# A nanobody against a plasmid stabilization protein

Our target is a plasmid stabilization protein from the Nitrospinae/Tectomicrobia group.

Target sequence: MIPVIFHQDAEAELKEAIAYYERQRAGLGISFQTEVEEAVQLIQQNPRRFPRHHEFGLRGYQTKRFPYTIFYLELDEAAWIVAVAHQRRRPGYWAHRISM

Starting nanobody, numbered sequentially along the chain: EVQLQASGGGLVQAGGSLRLSCAASGRTSNIKITAWFRQAPGKEREFVTAIFLPNGSTSYTDSVKGRFTISRDNAKNTVYLEMNSLKPEDTAVYYCATFNLRRGTVSLRPSSFDYWGQGTQVTVSS

Predicted starting complex, target first:
């Protein structure tokens, strides 16, 4: 399994979402965190697992129970999580976080 | 073990430019990510920029977008930070840092970095 690197702003987005959902209902933030952790494990096993999104050519995983997309850059030796993006945010607001 | 040497800081007028260097020595073959952090007086150390050394992919914090450029010279085991259009709020001690890639998840926070250079002071006067 390859290492996964979270961009600082992506980690902040993840933590903010967990806290938001936990305030809505006890245990909901944990459910969100668990879904993200499972997705990260799948990315670690095969970083090409999820399709490229039309937005900026990065790969993305859309959460099943929550309105979030996890955008990441596949690297030969790692995966770089670029954003944990709420689907109602402006598309590509995170694009400056990474450059190829 | 990896040793990092940060250099290139100084005093510069607003609008000016500086180039910082971070030279790595020791067991450098496992270095995959080098980042710059900065710490202003009374503030926490904050992320500025990082580069993934194998392919040159870069990232930047919002406040330096368009003004700072990180680059690498893998043959010299050195990472550079070109700082342009400097502002007084860029005044800080700048640190370079790295870690060996390992199994699991790593964030680009100070606590994730195993090796740190000594800081180099950047002072931007108005």
């Amino acid at each position: 399994m390859i290492p996964v690197i979270f961009h600082q702003d992506a980690e902040a987005e993840l933590k903010e979402a967990i806290a938001y959902y936990e305030r809505q209902r006890a245990g909901l933030g944990i459910s969100f965190q668990t879904e993200v952790e499972e997705a990260v494990q799948l990315i670690q096993q095969n970083p090409r697992r999820f399709p490229r999104h039309h937005e900026f050519g990065l790969r993305g995983y859309q959460t099943k129970r929550f309105p979030y997309t996890i955008f990441y850059l596949e690297l030969d030796e790692a995966a770089w999580i670029v954003a944990v993006a709420h689907q109602r945010r402006r598309p590509g607001y995170w694009a400056h976080r990474i450059s190829m | 073990e990896v040793q990092l040497q940060a250099s290139g800081g100084g005093l510069v007028q607003a609008g000016g430019s500086l180039r910082l260097s971070c030279a790595a020595s020791g067991r450098t073959s496992n270095i995959k990510i080098t980042a710059w952090f900065r710490q202003a007086p009374g503030k926490e150390r904050e992320f500025v920029t990082a580069i993934f050394l194998p392919n040159g992919s870069t990232s930047y914090t919002d406040s330096v977008k368009g003004r700072f450029t990180i680059s690498r010279d893998n043959a010299k085991n050195t990472v550079y930070l070109e700082m342009n259009s400097l502002k007084p709020e860029d005044t800080a001690v700048y640190y370079c840092a790295t870690f060996n890639l390992r199994r699991g998840t790593v964030s680009l926070r100070p606590s994730s970095f195993d090796y740190w250079g000594q800081g180099t002071q950047v002072t931007v006067s108005s």

Every structure and every verdict on binding here comes from computation, not measurement.

## CDR2 and the CDR3 loop

Step 1 makes two mutations in the starting nanobody, our reference: S59D and R102K. Ser59 in CDR2 rests against the target's Trp80, while Arg102 in CDR3 grazes its Pro3. The pair is predicted to diminish binding, and we drop it. No reliable pose emerges, though a carboxylate beside an aromatic ring is a plausible liability.

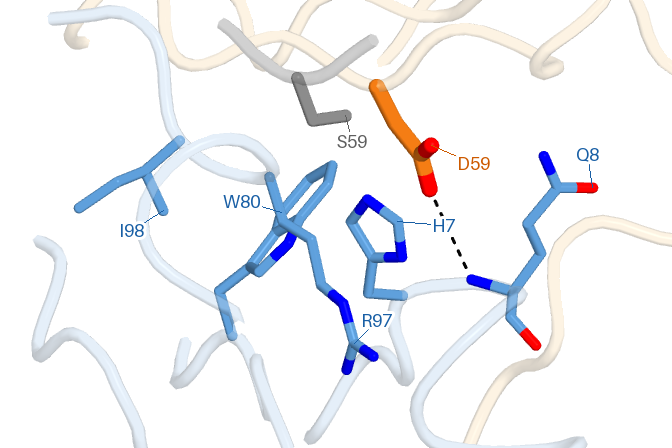
S59D near the target's His7, Gln8 and Trp80, with the old side chain gray, the new one orange and target residues blue. In every panel, a dashed line is a polar contact in that particular model; only those that persist from model to model count as bonds in the text.

Step 2 tries G56D and R109S. Gly56 only brushes the target's Ser99, whereas Arg109 forms a salt bridge with its Glu11, despite the like charge of Lys15 nearby. This variant also underperforms in silico and is set aside. Its placement is uncertain, but serine cannot supply that salt bridge, which may be the cost.

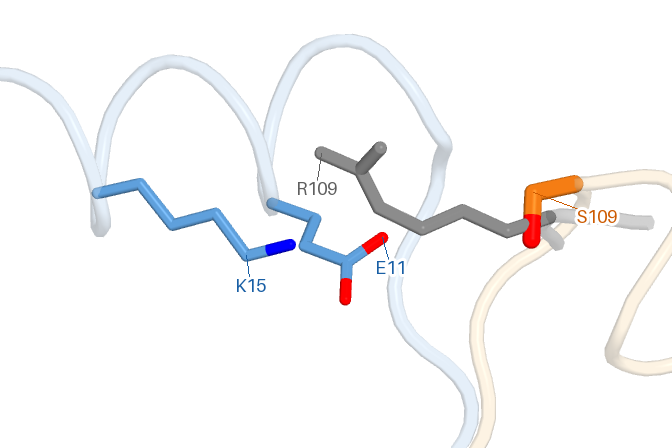
R109S beside the target's Glu11 and Lys15.

Step 3 combines R102A with G104M. Arg102 has only its faint contact with the target's Pro3, and Gly104 hydrogen-bonds to the target's Val4, backbone to backbone. The prediction is essentially unchanged, so the reference stays. Ala102 makes no lasting contact. Met104 keeps the backbone bond, lies against the target's Met1 and Ile2, and bonds through its backbone to Gln44. Extra contact with this chain end apparently buys little.

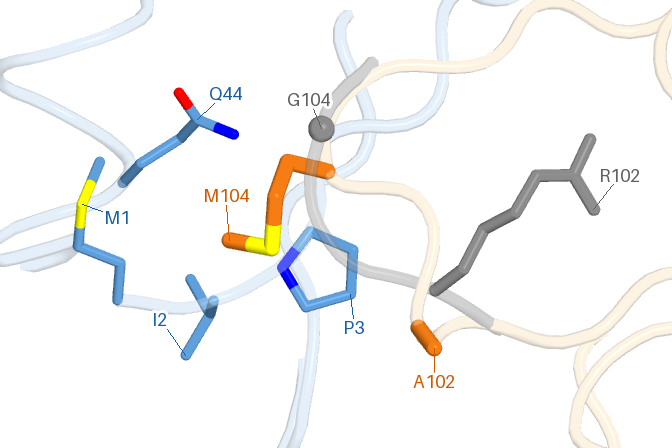
G104M and R102A with the target's Met1, Ile2, Pro3 and Gln44.

Step 4 is a single mutation, S107F, at a CDR3 serine that hydrogen-bonds to the target's Glu11. It comes out ahead in the prediction and becomes the reference. The new ring lies against the target's Phe6 and Glu11. Elsewhere, the nanobody's Phe99 reaches the target's Ile5, while its framework loses contact with His96. Covering an aromatic neighbor seems worth more than the small polar bond.

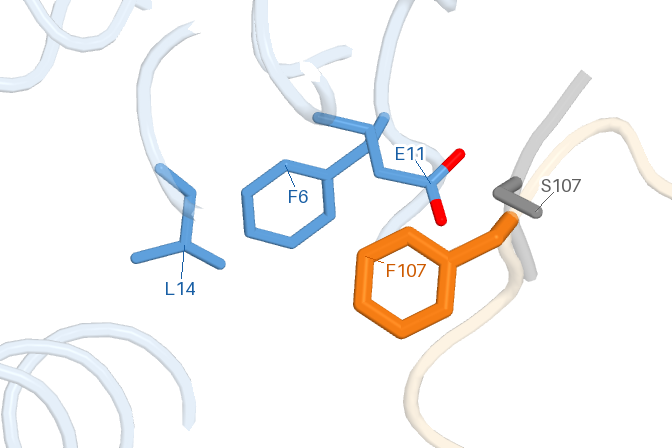
S107F with the target's Phe6, Glu11 and Leu14.

## Around the target's Leu75, Ile5 and Glu11

Step 5 pairs F52Y with R109W. Phe52 in CDR2 sits against the target's Leu75 and Trp80, and Arg109 holds the salt bridge to its Glu11. The result is a large predicted loss, and we discard it. With no trustworthy pose, either mutation could be responsible, although once again the arginine is gone.

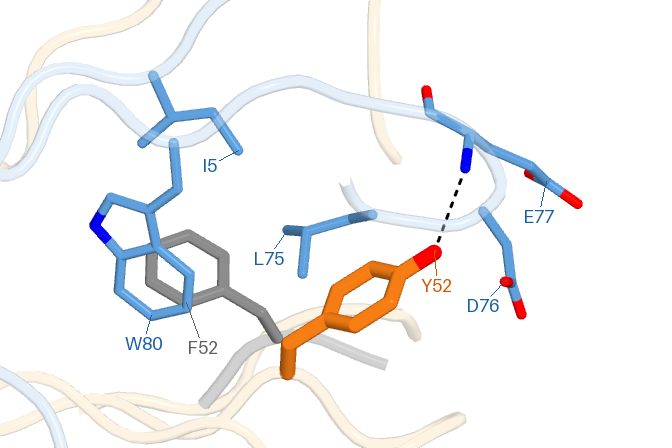
F52Y among the target's Ile5, Leu75, Asp76, Glu77 and Trp80.

In step 6 we have G56A and L108M. Gly56 skims the target's Ser99, and Leu108 in CDR3 leans on its Ile5. Predicted binding holds level, and we keep the reference. Ala56 finds no steady partner, and Met108 only grazes the target's Ile5, Phe6, Gln8 and Glu11. The nanobody's Lys65 regains the target's His96, perhaps offsetting the looser fit.

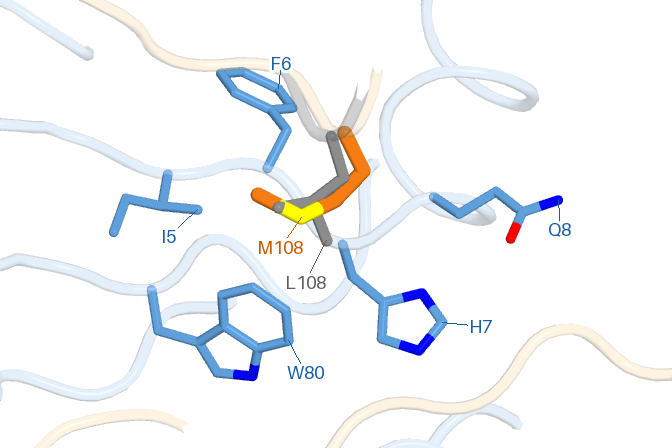
L108M near the target's Ile5, Phe6, His7, Gln8 and Trp80.

Step 7 brings G56L and G104L, replacing the glycine beside the target's Ser99 and the one bonded to its Val4. This design is expected to be a weaker binder and goes no further. Leu56 still hardly reaches Ser99. Leu104 touches the target's Met1 and bonds through its backbone to Val4 and Gln44, while the nanobody's Ser59 loses a hydrogen bond to the target's His7. These contacts do not clearly explain the decline.

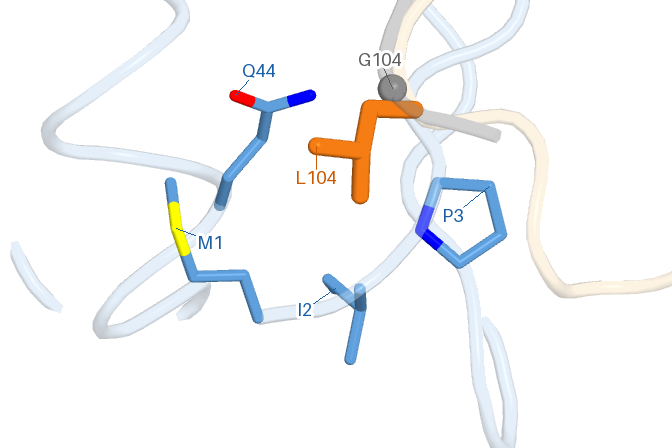
G104L with the target's Met1, Ile2, Pro3 and Gln44.

Step 8 tests F107L and R109F. Phe107 covers the target's Phe6 and Glu11, and Arg109 pairs with that same glutamate. The variant falls far behind in the prediction and is dropped. It yields no dependable pose, as with every Arg109 replacement so far. That points to the salt bridge, although each replacement has come with another mutation.

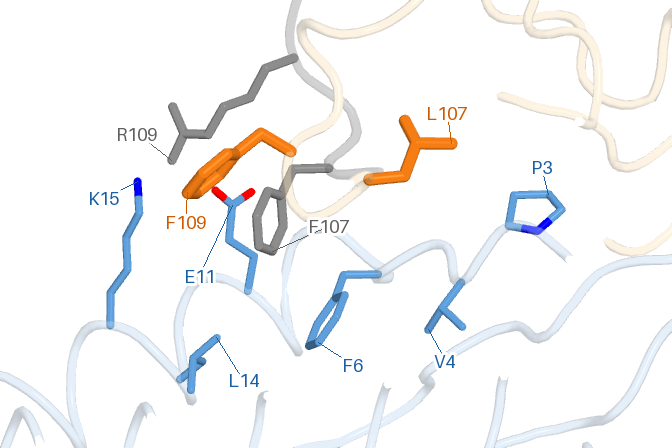
F107L and R109F, drawn on the reference's pose, with the target's Phe6, Glu11, Leu14 and Lys15.

Step 9 returns to F52Y, now with T58S. Phe52 contacts the target's Leu75 and Trp80, while Thr58 lightly touches its Arg97, Ile98 and Ser99. This time we see a large predicted gain, and both mutations enter the reference. Tyr52 keeps the ring contacts and hydrogen-bonds to the target's Asp76 and the backbone of Glu77. Ser58 pairs its backbone with that of the target's Ser99. Tyrosine plausibly suits a greasy patch with a polar rim, though the two mutations share the credit. Suspicion for step 5 now falls on R109W.

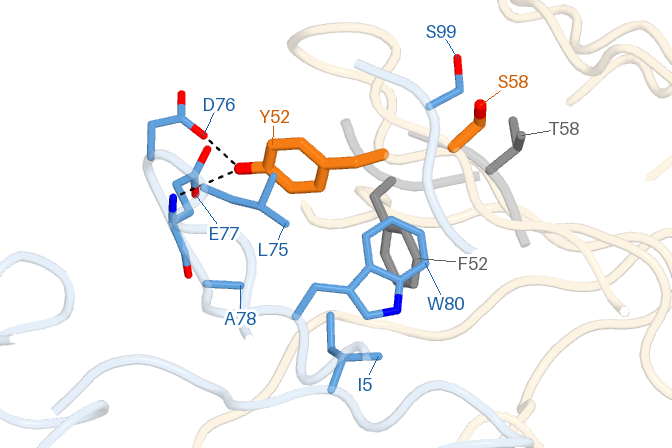
F52Y and T58S with the target's Leu75, Asp76, Glu77, Trp80 and Ser99.

## The target's N-terminal strand and the Trp80 patch

Step 10 changes two CDR3 leucines, with L101M and L108F. Leu101 rests on the target's Pro3, and Leu108 meets its Ile5 and Trp80 while bonding to the Phe6 backbone. The pair underperforms in silico, so the leucines stay. Both new side chains keep those nonpolar contacts, but the backbone bond disappears, and the nanobody's Tyr52 lets go of the target's Asp76. The bulkier ring may nudge the loops out of place.

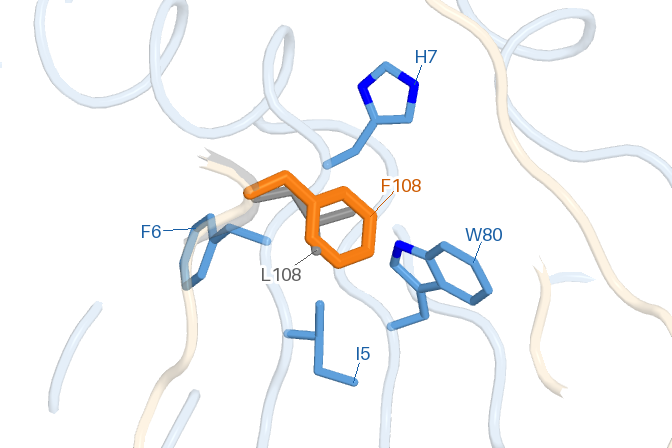
L108F beside the target's Ile5, Phe6, His7 and Trp80.

Step 11 makes N55D and T105V. Asn55 in CDR2 just reaches the target's Leu75, and Thr105 in CDR3 lies against its Phe6. Together they are predicted to boost binding, and we carry both forward. Each new residue keeps the same partner, while backbone bonds from the nanobody's Tyr60 and Leu108 are lost, so the contacts offer no clear explanation. Trading threonine's hydroxyl for a methyl may suit the aromatic neighbor.

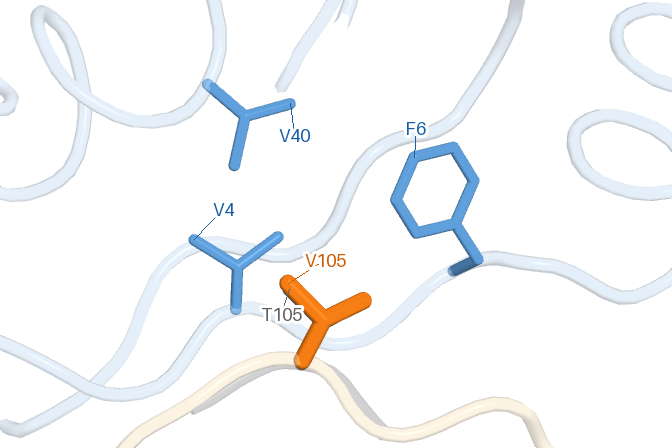
T105V with the target's Val4, Phe6 and Val40.

Step 12 introduces S57L and F99V. Ser57 in CDR2 hovers at the edge of the target's Leu73, Leu75, Trp80, Ser99 and Met100, while the nanobody's Phe99 has no stable target contact by now. The design is expected to be a stronger binder and takes over as the reference. Leu57 nestles among the target's Leu73, Leu75, Trp80, Ile98 and Met100. The nanobody's Tyr52 shifts, gaining the target's Ile5 and Ala78 and bonding to the Asp76 backbone. Val99 stays out of contact, so filling the hydrophobic patch is the likelier cause, though it is not tested alone.

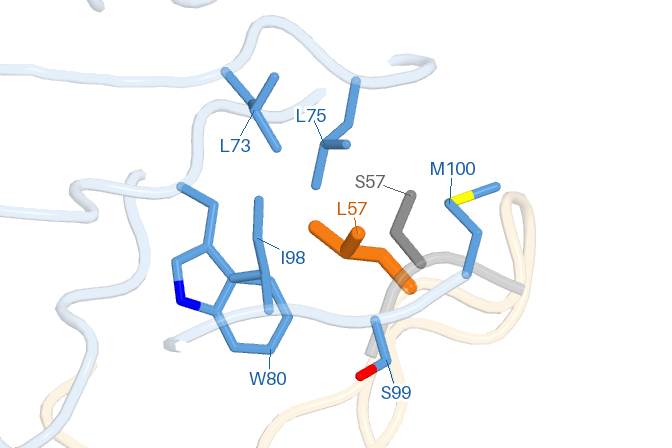
S57L among the target's Leu73, Leu75, Trp80, Ile98, Ser99 and Met100.

Step 13 tries S59K and L101I. Ser59 sits loosely among the target's His7, Gln8, Trp80 and Arg97, and Leu101 touches its Pro3. The predicted loss is large, and neither is kept. Lys59 reaches the target's His7 and Trp80 and bonds to the Arg97 backbone, but Ile101 loses Pro3. The nanobody's Ile33 also slips off Trp80, and Tyr52 off Ile5. A charge at 59 may disturb this patch, or isoleucine may fit poorly at 101.

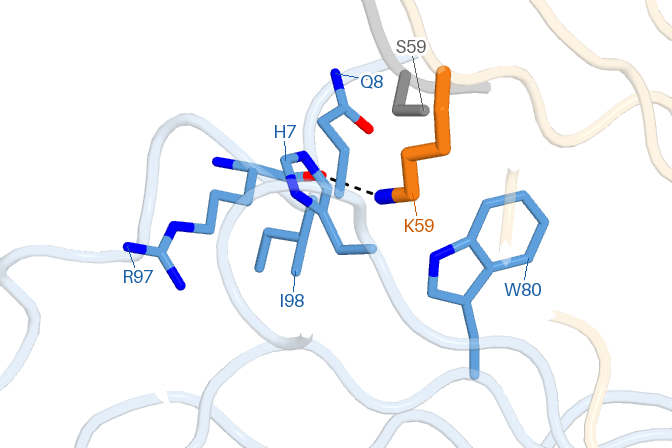
S59K near the target's His7, Gln8, Trp80, Arg97 and Ile98.

Step 14 is V105L with V106M. Val105 contacts the target's Phe6, and Val106 pairs its backbone with Val4 and Phe6 of the same strand. The variant comes out behind in the prediction, so we retain both valines. Leu105 spreads across the target's Val4, Phe6 and Val40, and Met106 adds Ile5 while keeping the pairing. The nanobody's Gly104, however, loses a backbone bond to the target's Gln44. Valine's preference for strand geometry may matter more than added contact.

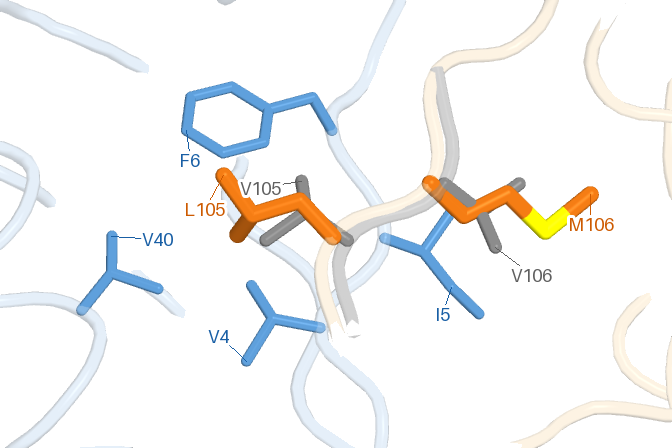
V105L and V106M along the target's Val4, Ile5, Phe6 and Val40.

Step 15 combines I33L and R103G. Ile33 in CDR1 presses against the target's Ile5 and Trp80, while Arg103 in CDR3 scarcely touches its Met1. The pair outperforms the reference in silico and replaces it. Leu33 keeps the same partners, and Gly103 takes over from Gly104 the backbone bond to the target's Gln44. Glycine may ease the turn, or leucine may fit more snugly; we cannot separate the two.

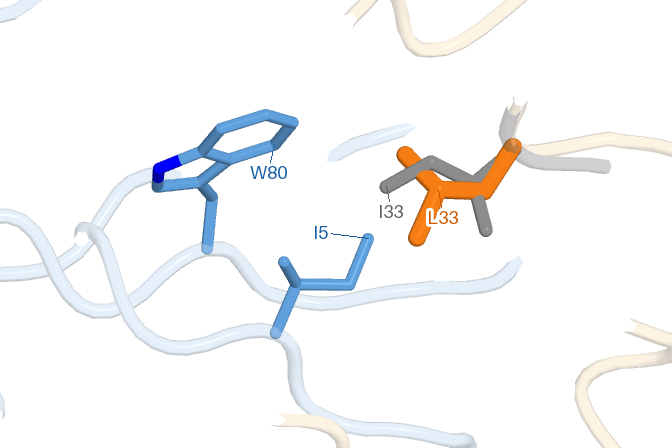
I33L against the target's Ile5 and Trp80.

Step 16 makes S58A and F107R. Ser58 bonds to the backbone of the target's Ser99 through both its own backbone and its hydroxyl, and Phe107 covers the target's Phe6 and Glu11. These mutations are predicted to diminish binding, and the reference stands. Ala58 keeps only the backbone pairing. Arg107 retains both partners and adds a salt bridge to Glu11, while the nanobody's Leu33 loses the target's Trp80. The added charge pair apparently cannot make up for the missing ring and hydroxyl.

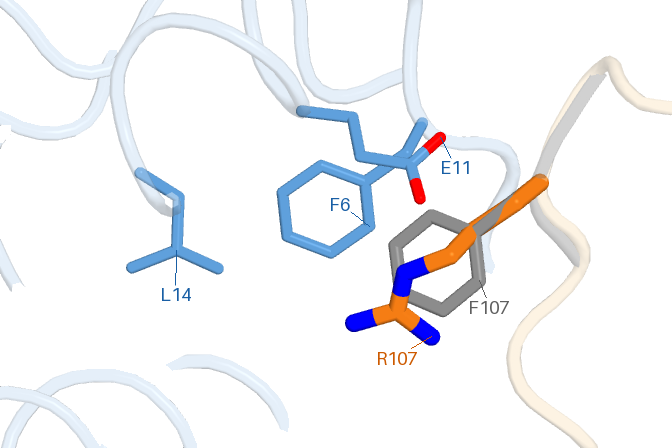
F107R with the target's Phe6, Glu11 and Leu14.

## The interface as a whole

The best design is the one from step 15, carrying I33L, F52Y, N55D, S57L, T58S, F99V, R103G, T105V and S107F. It comes out far ahead of the start in the prediction, with a confidently modelled interface.

Final sequence: EVQLQASGGGLVQAGGSLRLSCAASGRTSNIKLTAWFRQAPGKEREFVTAIYLPDGLSSYTDSVKGRFTISRDNAKNTVYLEMNSLKPEDTAVYYCATVNLRGGVVFLRPSSFDYWGQGTQVTVSS

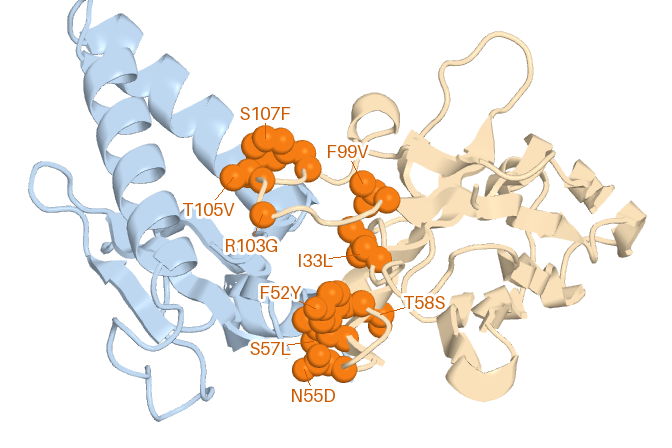
The final complex, with the target pale blue, the nanobody pale orange and side chains that differ from the start as orange spheres.

So what does this target want? The predictions favor a CDR3 whose backbone, at Gly104 and Val106, pairs with the target's Val4 to Phe6 strand. Around it they favor compact valines at 105 and 106, an aromatic ring at 107 over the target's Phe6, and leucines at 101 and 108 against its Pro3 and Ile5.

On the target's Trp80 patch, they favor nonpolar side chains, the nanobody's Leu33 and Leu57, along with Tyr52, whose hydroxyl can reach the polar rim. At the edges, the nanobody's Ser58 holds the target's Ser99 backbone, and its Lys32 and Arg109 form salt bridges with the target's Glu77 and Glu11.

The predictions argue against replacing Arg109, putting a charge at 59, or adding bulk at 56, 105 and 106, though all these warnings come from paired mutations. Above all, they favor side chains that fit while preserving the existing hydrogen bonds and nonpolar contacts, since extra contacts alone often bring no predicted gain.